# Shaping a minibinder for a bacterial dehydrogenase

The target is a bacterial NAD(P)-dependent dehydrogenase of the short-chain alcohol dehydrogenase family. Its site combines helices and loops, offering hydrophobic side chains, charges and exposed backbone.

Target sequence: MTKPFTGQVALVTGASSGIGRATAQAFAKGGAKVVVAARRPEQCEETVDLIRSAGGEAIFCKTDVAKPAEVKTMIETTIAGFGALNFLFNNAGVEGTTFTPIEDYAEDDWAQVIAINLTGVFLCTKYAMPHLVRTKGAIVNMASIAGLSGGRMGAAYYASKHGVVGLTKSTAIEYADKGVRVNAVAPAVIKTPMIERADLVGNDEIEQKMLSLHPLGRFGVPEEVANAVTWLCSEQASFVTGHTLPVDGGFLVP

Starting binder: LTKKQLIDDILDILYHFINAADNGESPSAKRFISLVRANSLKEMTNEQLEELLNDLKIAFDAYQKE

A model of the two together, with the target as the first chain:
Amino acid sequence: MTKPFTGQVALVTGASSGIGRATAQAFAKGGAKVVVAARRPEQCEETVDLIRSAGGEAIFCKTDVAKPAEVKTMIETTIAGFGALNFLFNNAGVEGTTFTPIEDYAEDDWAQVIAINLTGVFLCTKYAMPHLVRTKGAIVNMASIAGLSGGRMGAAYYASKHGVVGLTKSTAIEYADKGVRVNAVAPAVIKTPMIERADLVGNDEIEQKMLSLHPLGRFGVPEEVANAVTWLCSEQASFVTGHTLPVDGGFLVP
Amino acid sequence: LTKKQLIDDILDILYHFINAADNGESPSAKRFISLVRANSLKEMTNEQLEELLNDLKIAFDAYQKE
């Protein structure tokens, strides 16, 4: 059976752990060559090693997505290393200062969240787009259920994730006639291996309250988001663009 | 704030911790997890819930700066 991404190149930001790592692995399992980008080399090198151990191809690029020069170098490294770019997963992000009234929200905290979660998506998209046009590629942006609904968790995070939804729509329309599709995913609670090892199940009351927010009665796993991302990049999603797909166990439906 | 709103806020910060955390050996992450494990939300007063939320906020903000 032919792998869906054989001969193609995927770039994943925030790929050092969690959803980013799982998605980098899913692209590689599908036959893609993968560029793994994040700020911290050690965890990215671990992601590269996991891909290579499974028989895949990957390279690492140290990148702070808030820094235009580093983003430009990341794209240049991708092209120099693998010759093309077919798929971009804009996954790098931070939660920022949480649960702080708007009048007390520090301006520097706001700026940092916007710089990474929104400006970083813009920068990666900007420098990737000429190459994605050549390959008629695809972009998936990491939004959140916080990009589709309101809440009290921190103004910068909500604003940044709503901004990602808007940027997804704008770039999808602008590049549709050039064959580039642009979508987003909006996860709810995704249980990473770190969280599994931390054993939050040691408080059944809190766990049950968290589970009850999901009609499916469970948390997602990183591979379930990775499956949505790789599907959105695949030819099976050829008529899907400008969409923010909830991967949320029904969180947003009630 | 009502008790329901305070509980919802604690669940929200827990959601963000779950999504952001990638180093369980961090002292701040251990503190956060300890606070979650140690407390029964049903039996806490609003004042106790406010204190828990603030302690969780401090631990999570510190974790993100590490």
């Amino acid at each position: 059976m032919t792998k869906p991404f054989t001969g193609q190149v995927a770039l994943v930001t925030g790929a050092s752990s969690g959803i980013g790592r799982a998605t980098a692995q899913a692209f590689a399992k599908g036959g893609a060559k993968v560029v793994v980008a994040a700020r911290r080399p050690e965890q990215c090198e671990e992601t590269v090693d996991l891909i290579r151990s499974a028989g895949g191809e990957a390279i690492f690029c140290k990148t702070d997505v808030a820094k235009p020069a580093e983003v430009k170098t990341m794209i240049e490294t991708t092209i120099a290393g693998f010759g093309a770019l077919n798929f971009l997963f804009n996954n790098a992000g931070v939660e920022g200062t949480t649960f702080t009234p708007i009048e007390d929200y520090a301006e520097d905290d706001w700026a940092q969240v916007i710089a990474i979660n929104l400006t970083g998506v813009f920068l990666c998209t900007k420098y990737a787009m000429p190459h994605l046009v050549r390959t008629k590629g695809a972009i998936v942006n990491m939004a959140s259920i916080a990009g589709l609904s309101g809440g009290r968790m921190g103004a910068a995070y909500y604003a940044s994730k709503h901004g990602v939804v808007g940027l997804t729509k704008s770039t999808a329309i602008e590049y549709a006639d050039k064959g580039v599709r642009v979508n987003a995913v909006a996860p709810a609670v995704i249980k990473t291996p770190m969280i599994e090892r931390a054993d939050l199940v040691g408080n059944d009351e809190i766990e049950q309250k968290m589970l009850s927010l999901h009609p499916l009665g469970r948390f997602g796993v990183p591979e379930e988001v990775a499956n949505a991302v790789t599907w959105l990049c695949s030819e099976q999603a050829s008529f899907v663009t400008g969409h923010t797909l909830p991967v949320d166990g029904g969180f947003l439906v009630p | 704030l009502t008790k329901k709103q305070l509980i919802d806020d604690i669940l929200d910060i827990l959601y963000h911790f779950i999504n952001a955390a990638d180093n369980g050996e961090s002292p701040s992450a251990k503190r956060f997890i300890s606070l979650v494990r140690a407390n029964s939300l049903k039996e806490m007063t609003n004042e106790q819930l406010e204190e828990l939320l603030n302690d969780l906020k401090i631990a999570f903000d510190a974790y993100q700066k590490e």

All structures and binding outcomes here come from prediction rather than experiment. The binder has three helices and 66 residues, so higher residue numbers belong to the target, and lower ones to the binder unless marked. Each mutant is made from, and compared with, the template: the best design so far.

## The first helix and flanking contacts

What does Tyr15→Gly do in the first helix?

Predicted affinity rises sharply, and this mutant becomes the template. Tyr15 hydrogen-bonds to target Ser144 and lies against Ile145, Ala188 and Val189, whereas glycine only grazes Val189 and Met210. Its neighbours gain, however: Asp12 meets Phe99, Ile18 meets Phe219, and Asn19 bonds to the Ala188 backbone. Removing the bulky ring probably lets the helix seat better.

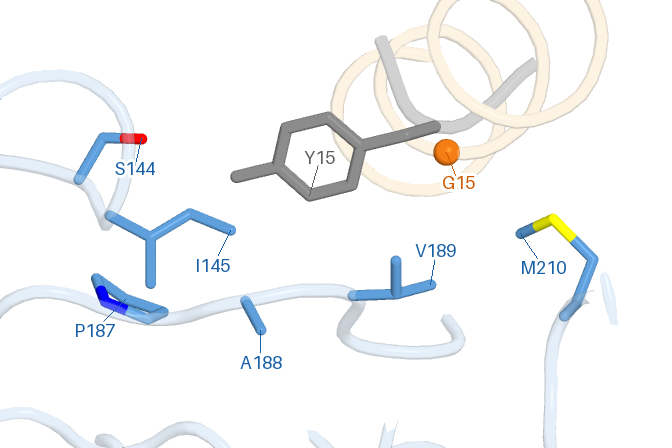
Tyr15→Gly near Ser144, Ile145, Ala188 and Val189, with the old side chain gray, the new residue orange and target residues blue. Each close-up shows one of several predicted models, with close polar atoms joined by dashes; the text counts only contacts that most of the models share.

How does Leu14→Glu fare with Arg37→Gln?

The pair is predicted to be strongly deleterious. Glu14 keeps leucine's contact with target Met210 but brings a charge to a hydrophobic spot. In the second helix, the shorter Gln37 loses arginine's hydrogen bonds to the Ala198 and Asp199 backbone. Either change could be responsible.

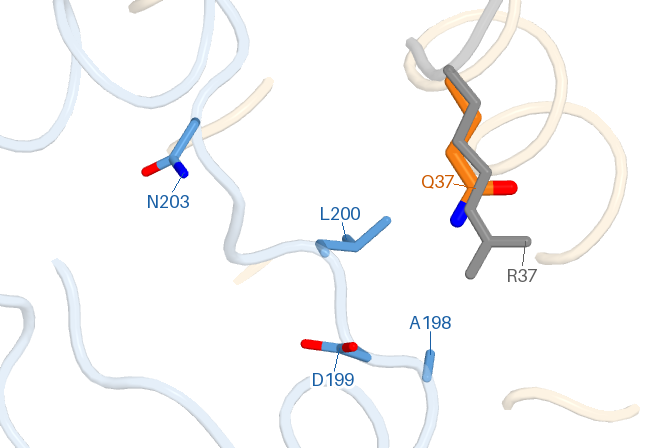
Arg37→Gln beside target Ala198, Asp199 and Leu200.

What follows from Lys42→Tyr and Gln64→Tyr?

This mutant is far less likely to bind, by the model. In the template, loop residue Lys42 rests on target Glu205 and makes a backbone hydrogen bond with it, while third-helix Gln64 bonds to the Glu95 and Gly96 backbone. The mutant cannot be placed reliably, so the tyrosines' contacts are unknown.

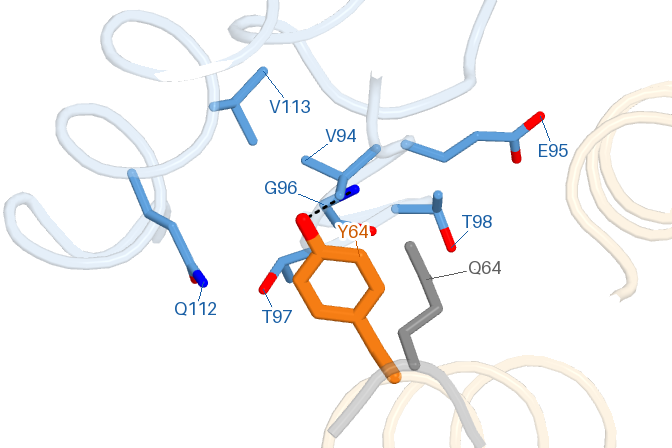
Gln64→Tyr beside the target loop from Val94 to Thr98.

What if the first helix takes Asp9→Tyr and Ala20→Tyr?

Predicted affinity falls steeply. Tyr9 still touches target Phe99 and Arg152 and adds Met153, but it cannot make aspartate's salt bridge to Arg152. Tyr20 adds Val94 to alanine's contact with Glu95. The lost charge pair, crowding by the rings, or both may outweigh the extra packing.

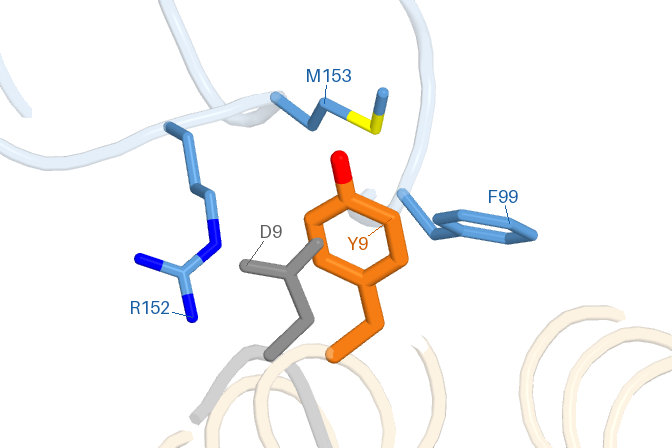
Asp9→Tyr with target Phe99, Arg152 and Met153.

How do Asn19→Thr and Asp61→Glu compare with the template?

Together they are predicted to be neutral, and neither is kept. Asn19 bonds to the target backbone at Ala188 and Ile190, while threonine retains only the Ile190 bond. In the third helix, Glu61 preserves aspartate's bonds to Thr98 and adds contact with Thr97. Small gains and losses may cancel.

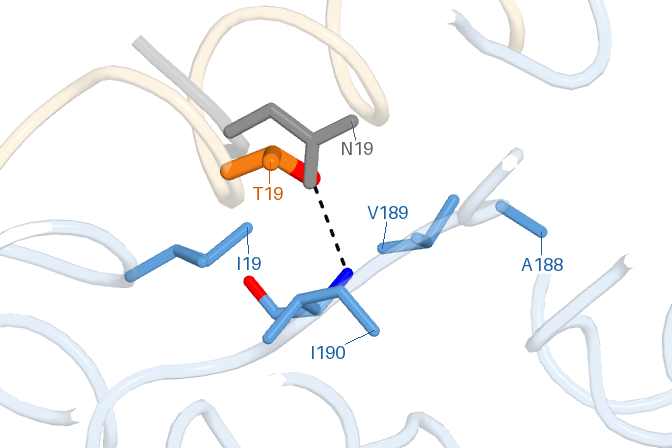
Asn19→Thr near target Ala188, Val189 and Ile190.

## Loops and the edges of the site

What is the effect of Asn39→Ala, in the loop after the second helix?

It is predicted to be harmless, though no better, so the template stands. The hydrogen bond to target Asn203 survives because it uses the binder's backbone, which alanine supplies equally well.

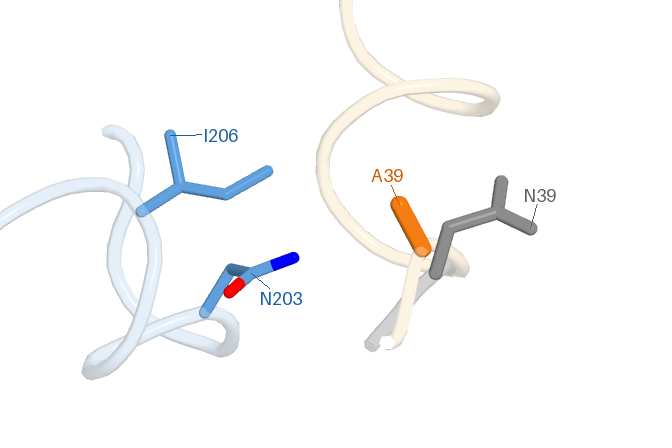
Asn39→Ala beside target Asn203 and Ile206.

What about Ile7→Val, early in the first helix?

Predicted affinity holds about steady, and Ile7 stays. Both side chains lean on target Lys209, suggesting that isoleucine's extra carbon contributes little.

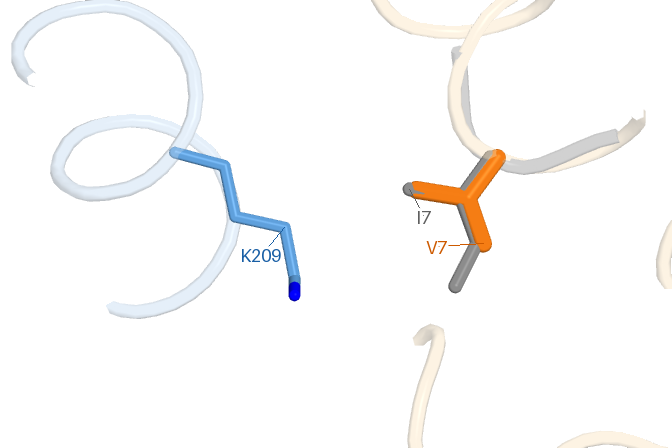
Ile7→Val next to target Lys209.

What comes of Asp12→Leu with Asn23→Tyr?

The mutant is about as likely to bind, by the model, and is set aside. Leu12 keeps aspartate's contacts with target Phe99 and Met153 and adds Arg152. Loop residue 23 only skims the target, near Met194 as asparagine and near target Ser17, Pro193 and Arg197 as tyrosine. The added hydrophobic surface brings no evident benefit.

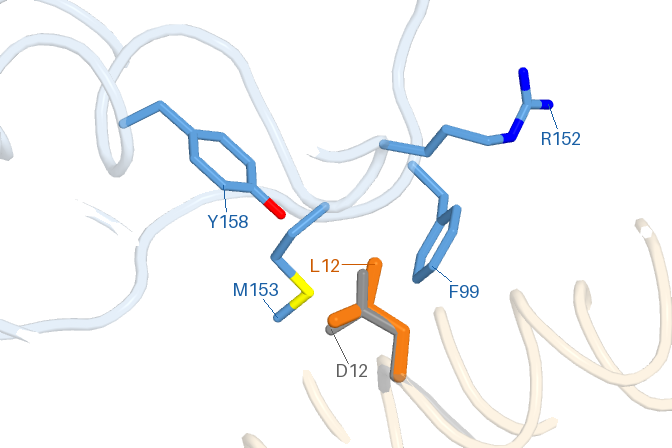
Asp12→Leu among target Phe99, Arg152, Met153 and Tyr158.

How does the loop after the first helix respond to Ala21→Val and Gly24→Val?

The changes are predicted to stabilize the complex, and both enter the template. Val21 keeps alanine's contact with target Ile195. Val24 settles against Met194 and Ala198, where glycine hardly reaches Met194. Covering this hydrophobic patch plausibly helps, although neighbouring contacts also shift and neither valine is tested alone.

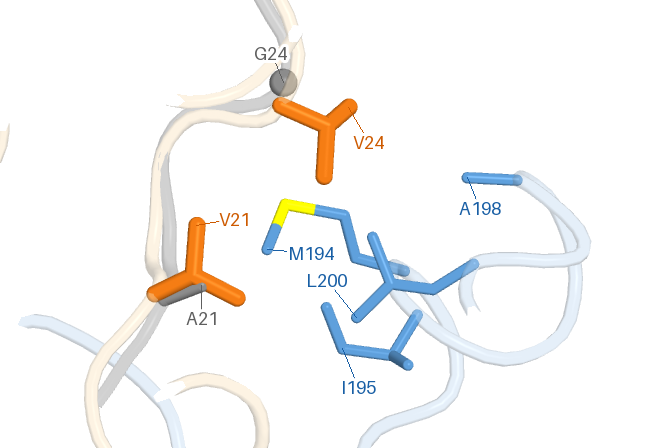
Ala21→Val and Gly24→Val with target Met194, Ile195, Ala198 and Leu200.

## The third helix

What happens with Lys57→Thr and Phe60→Asp?

They are predicted to be very harmful. The template's Lys57 lies along target Thr98 and Phe99, bonding to the Thr98 backbone and to Thr100, while Phe60 covers Glu95 and Thr98. No dependable arrangement emerges for the mutant. Threonine may be too short, and aspartate may repel Glu95.

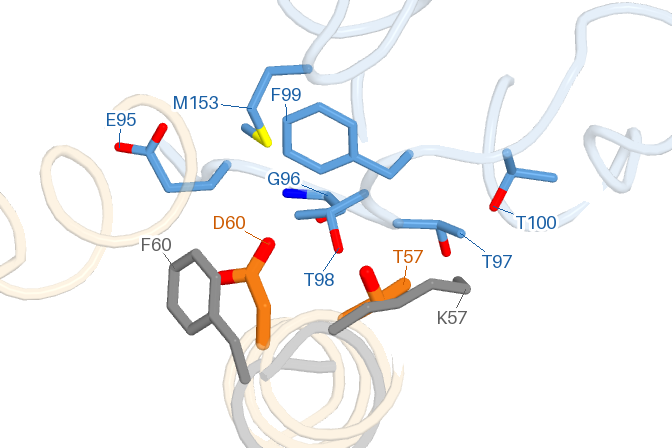
Lys57→Thr and Phe60→Asp laid onto the template's pose, near target Glu95, Thr98, Phe99 and Thr100.

## Around target Ile206 and Met210

What does Leu14→Val do alongside Asn39→Ala?

The combination is predicted to be beneficial and becomes the template. Val14 still meets target Met210, and Ala39 keeps the backbone bond to Asn203. Nearby, Leu11 gains contact with Ile206, and Leu41 with Glu205 and Lys209. Since Asn39→Ala alone is neutral on an earlier template, the compact valine is the likelier contributor, perhaps by allowing a closer fit while staying nonpolar.

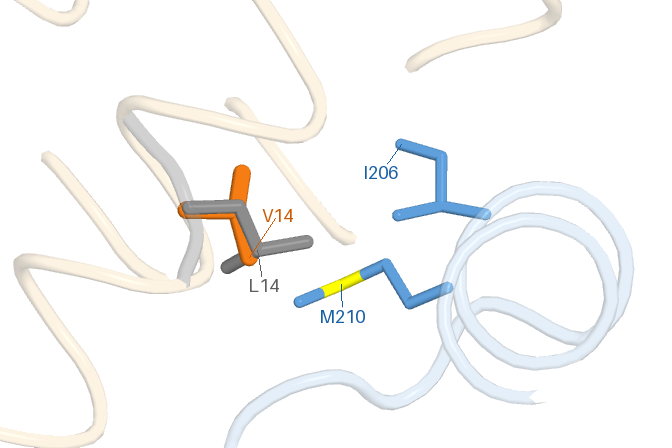
Leu14→Val beside target Ile206 and Met210.

Where does Ala39→Ile lead?

Predicted affinity falls, so alanine remains. Isoleucine retains the backbone bond to target Asn203 and adds packing against Ile206, while distant Leu1 loses Arg152. These contacts do not clearly explain the decline.

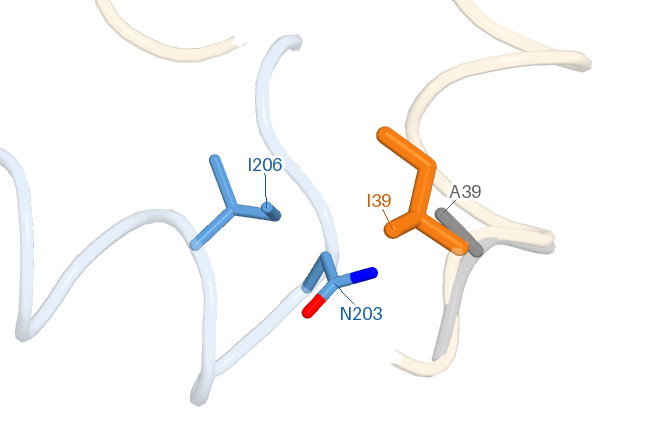
Ala39→Ile with target Asn203 and Ile206.

## The middle of the site and its bordering loops

What results from Asn19→Gly and Arg37→Met?

The pair is predicted to destabilize the complex. Glycine gives up asparagine's bonds to the target backbone at Ala188 and Ile190, and methionine gives up arginine's at Ala198 and Asp199. Both new residues merely brush the target. Losing these polar anchors is the likely cost, though their shares cannot be separated.

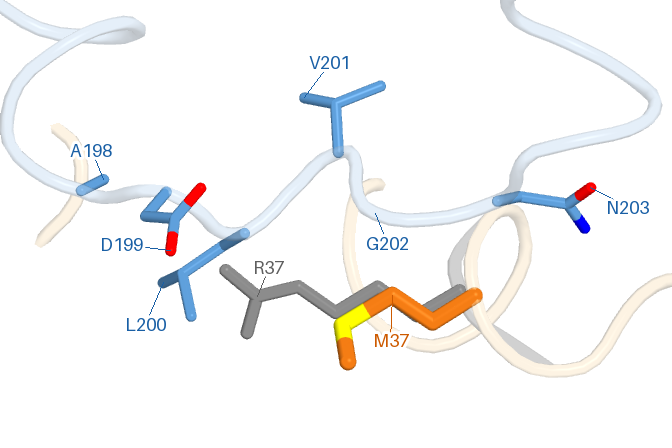
Arg37→Met along the target stretch from Ala198 to Asn203.

How do Gly15→Ala and Phe17→Met perform?

This mutant is less likely to bind, by the model. Like glycine, Ala15 scarcely touches target Val189 and Met210. Met17 grazes Leu200, whereas Phe17 has no steady partner. Farther away, Lys57 loses its bonds to Thr98 and Thr100. A small shift of the binder is possible, but the local contacts leave the cause open.

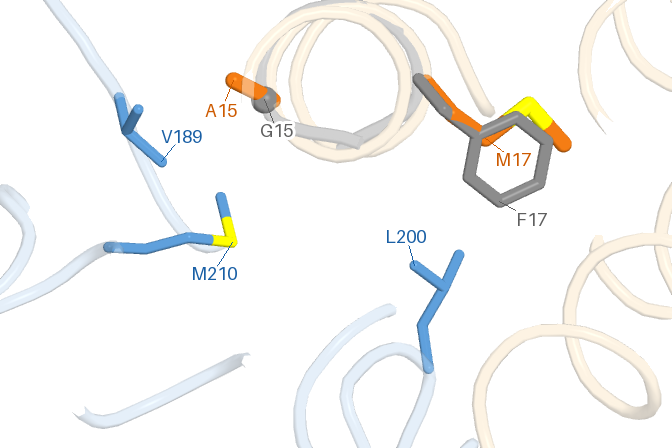
Gly15→Ala and Phe17→Met near target Val189, Leu200 and Met210.

What do His16→Met and Gln64→His bring?

They are predicted to be deleterious. Met16 fits against target Glu95, Met153 and Tyr157 as histidine does, but lacks its hydrogen bond to Glu95. His64 touches Glu95 without glutamine's bonds to the Glu95 and Gly96 backbone. Packing alone appears to be a poor substitute for polar pairing along this loop.

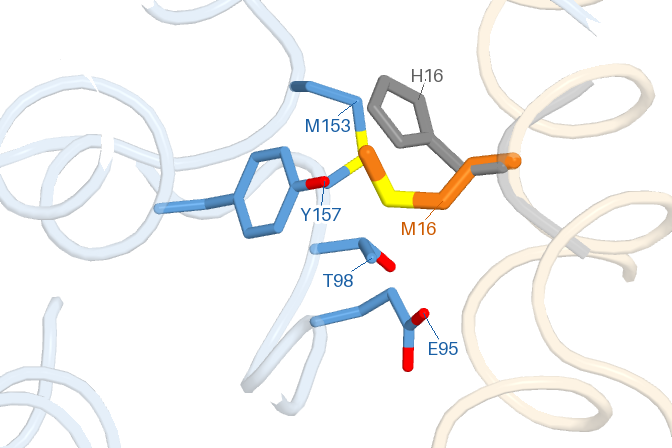
His16→Met among target Glu95, Thr98, Met153 and Tyr157.

## The whole interface

The best design of the series carries Leu14→Val, Tyr15→Gly, Ala21→Val, Gly24→Val and Asn39→Ala. Its interface is modelled with confidence, and it is predicted to be far more likely to bind than the starting binder.

Final sequence: LTKKQLIDDILDIVGHFINAVDNVESPSAKRFISLVRAASLKEMTNEQLEELLNDLKIAFDAYQKE

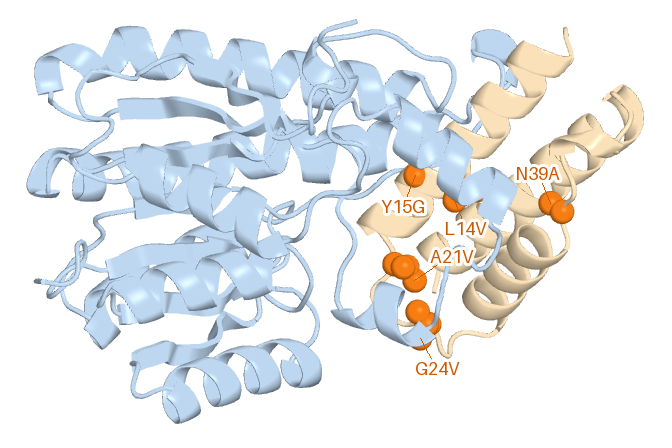
The final complex, with the target pale blue, the binder pale orange and side chains that differ from the start as orange spheres.

The predictions favor a first helix with minimal bulk at position 15, where glycine in place of tyrosine gives the clearest single gain. They also favor modest hydrophobic side chains at 14, facing target Met210, and at 21 and 24, facing Ile195 and Met194. Position 39 bonds through its backbone and accepts alanine or asparagine.

Paired changes suggest, less directly, keeping the polar anchors: Asp9 for target Arg152, His16 for Glu95, and the hydrogen-bond donors Asn19, Arg37, Lys57 and Gln64 for exposed target backbone, with Phe60 covering Glu95 and Thr98. The predictions disfavor tyrosine at 15 and isoleucine at 39, along with combinations that put acids at 14 or 60 or replace polar anchors with aromatic or nonpolar side chains.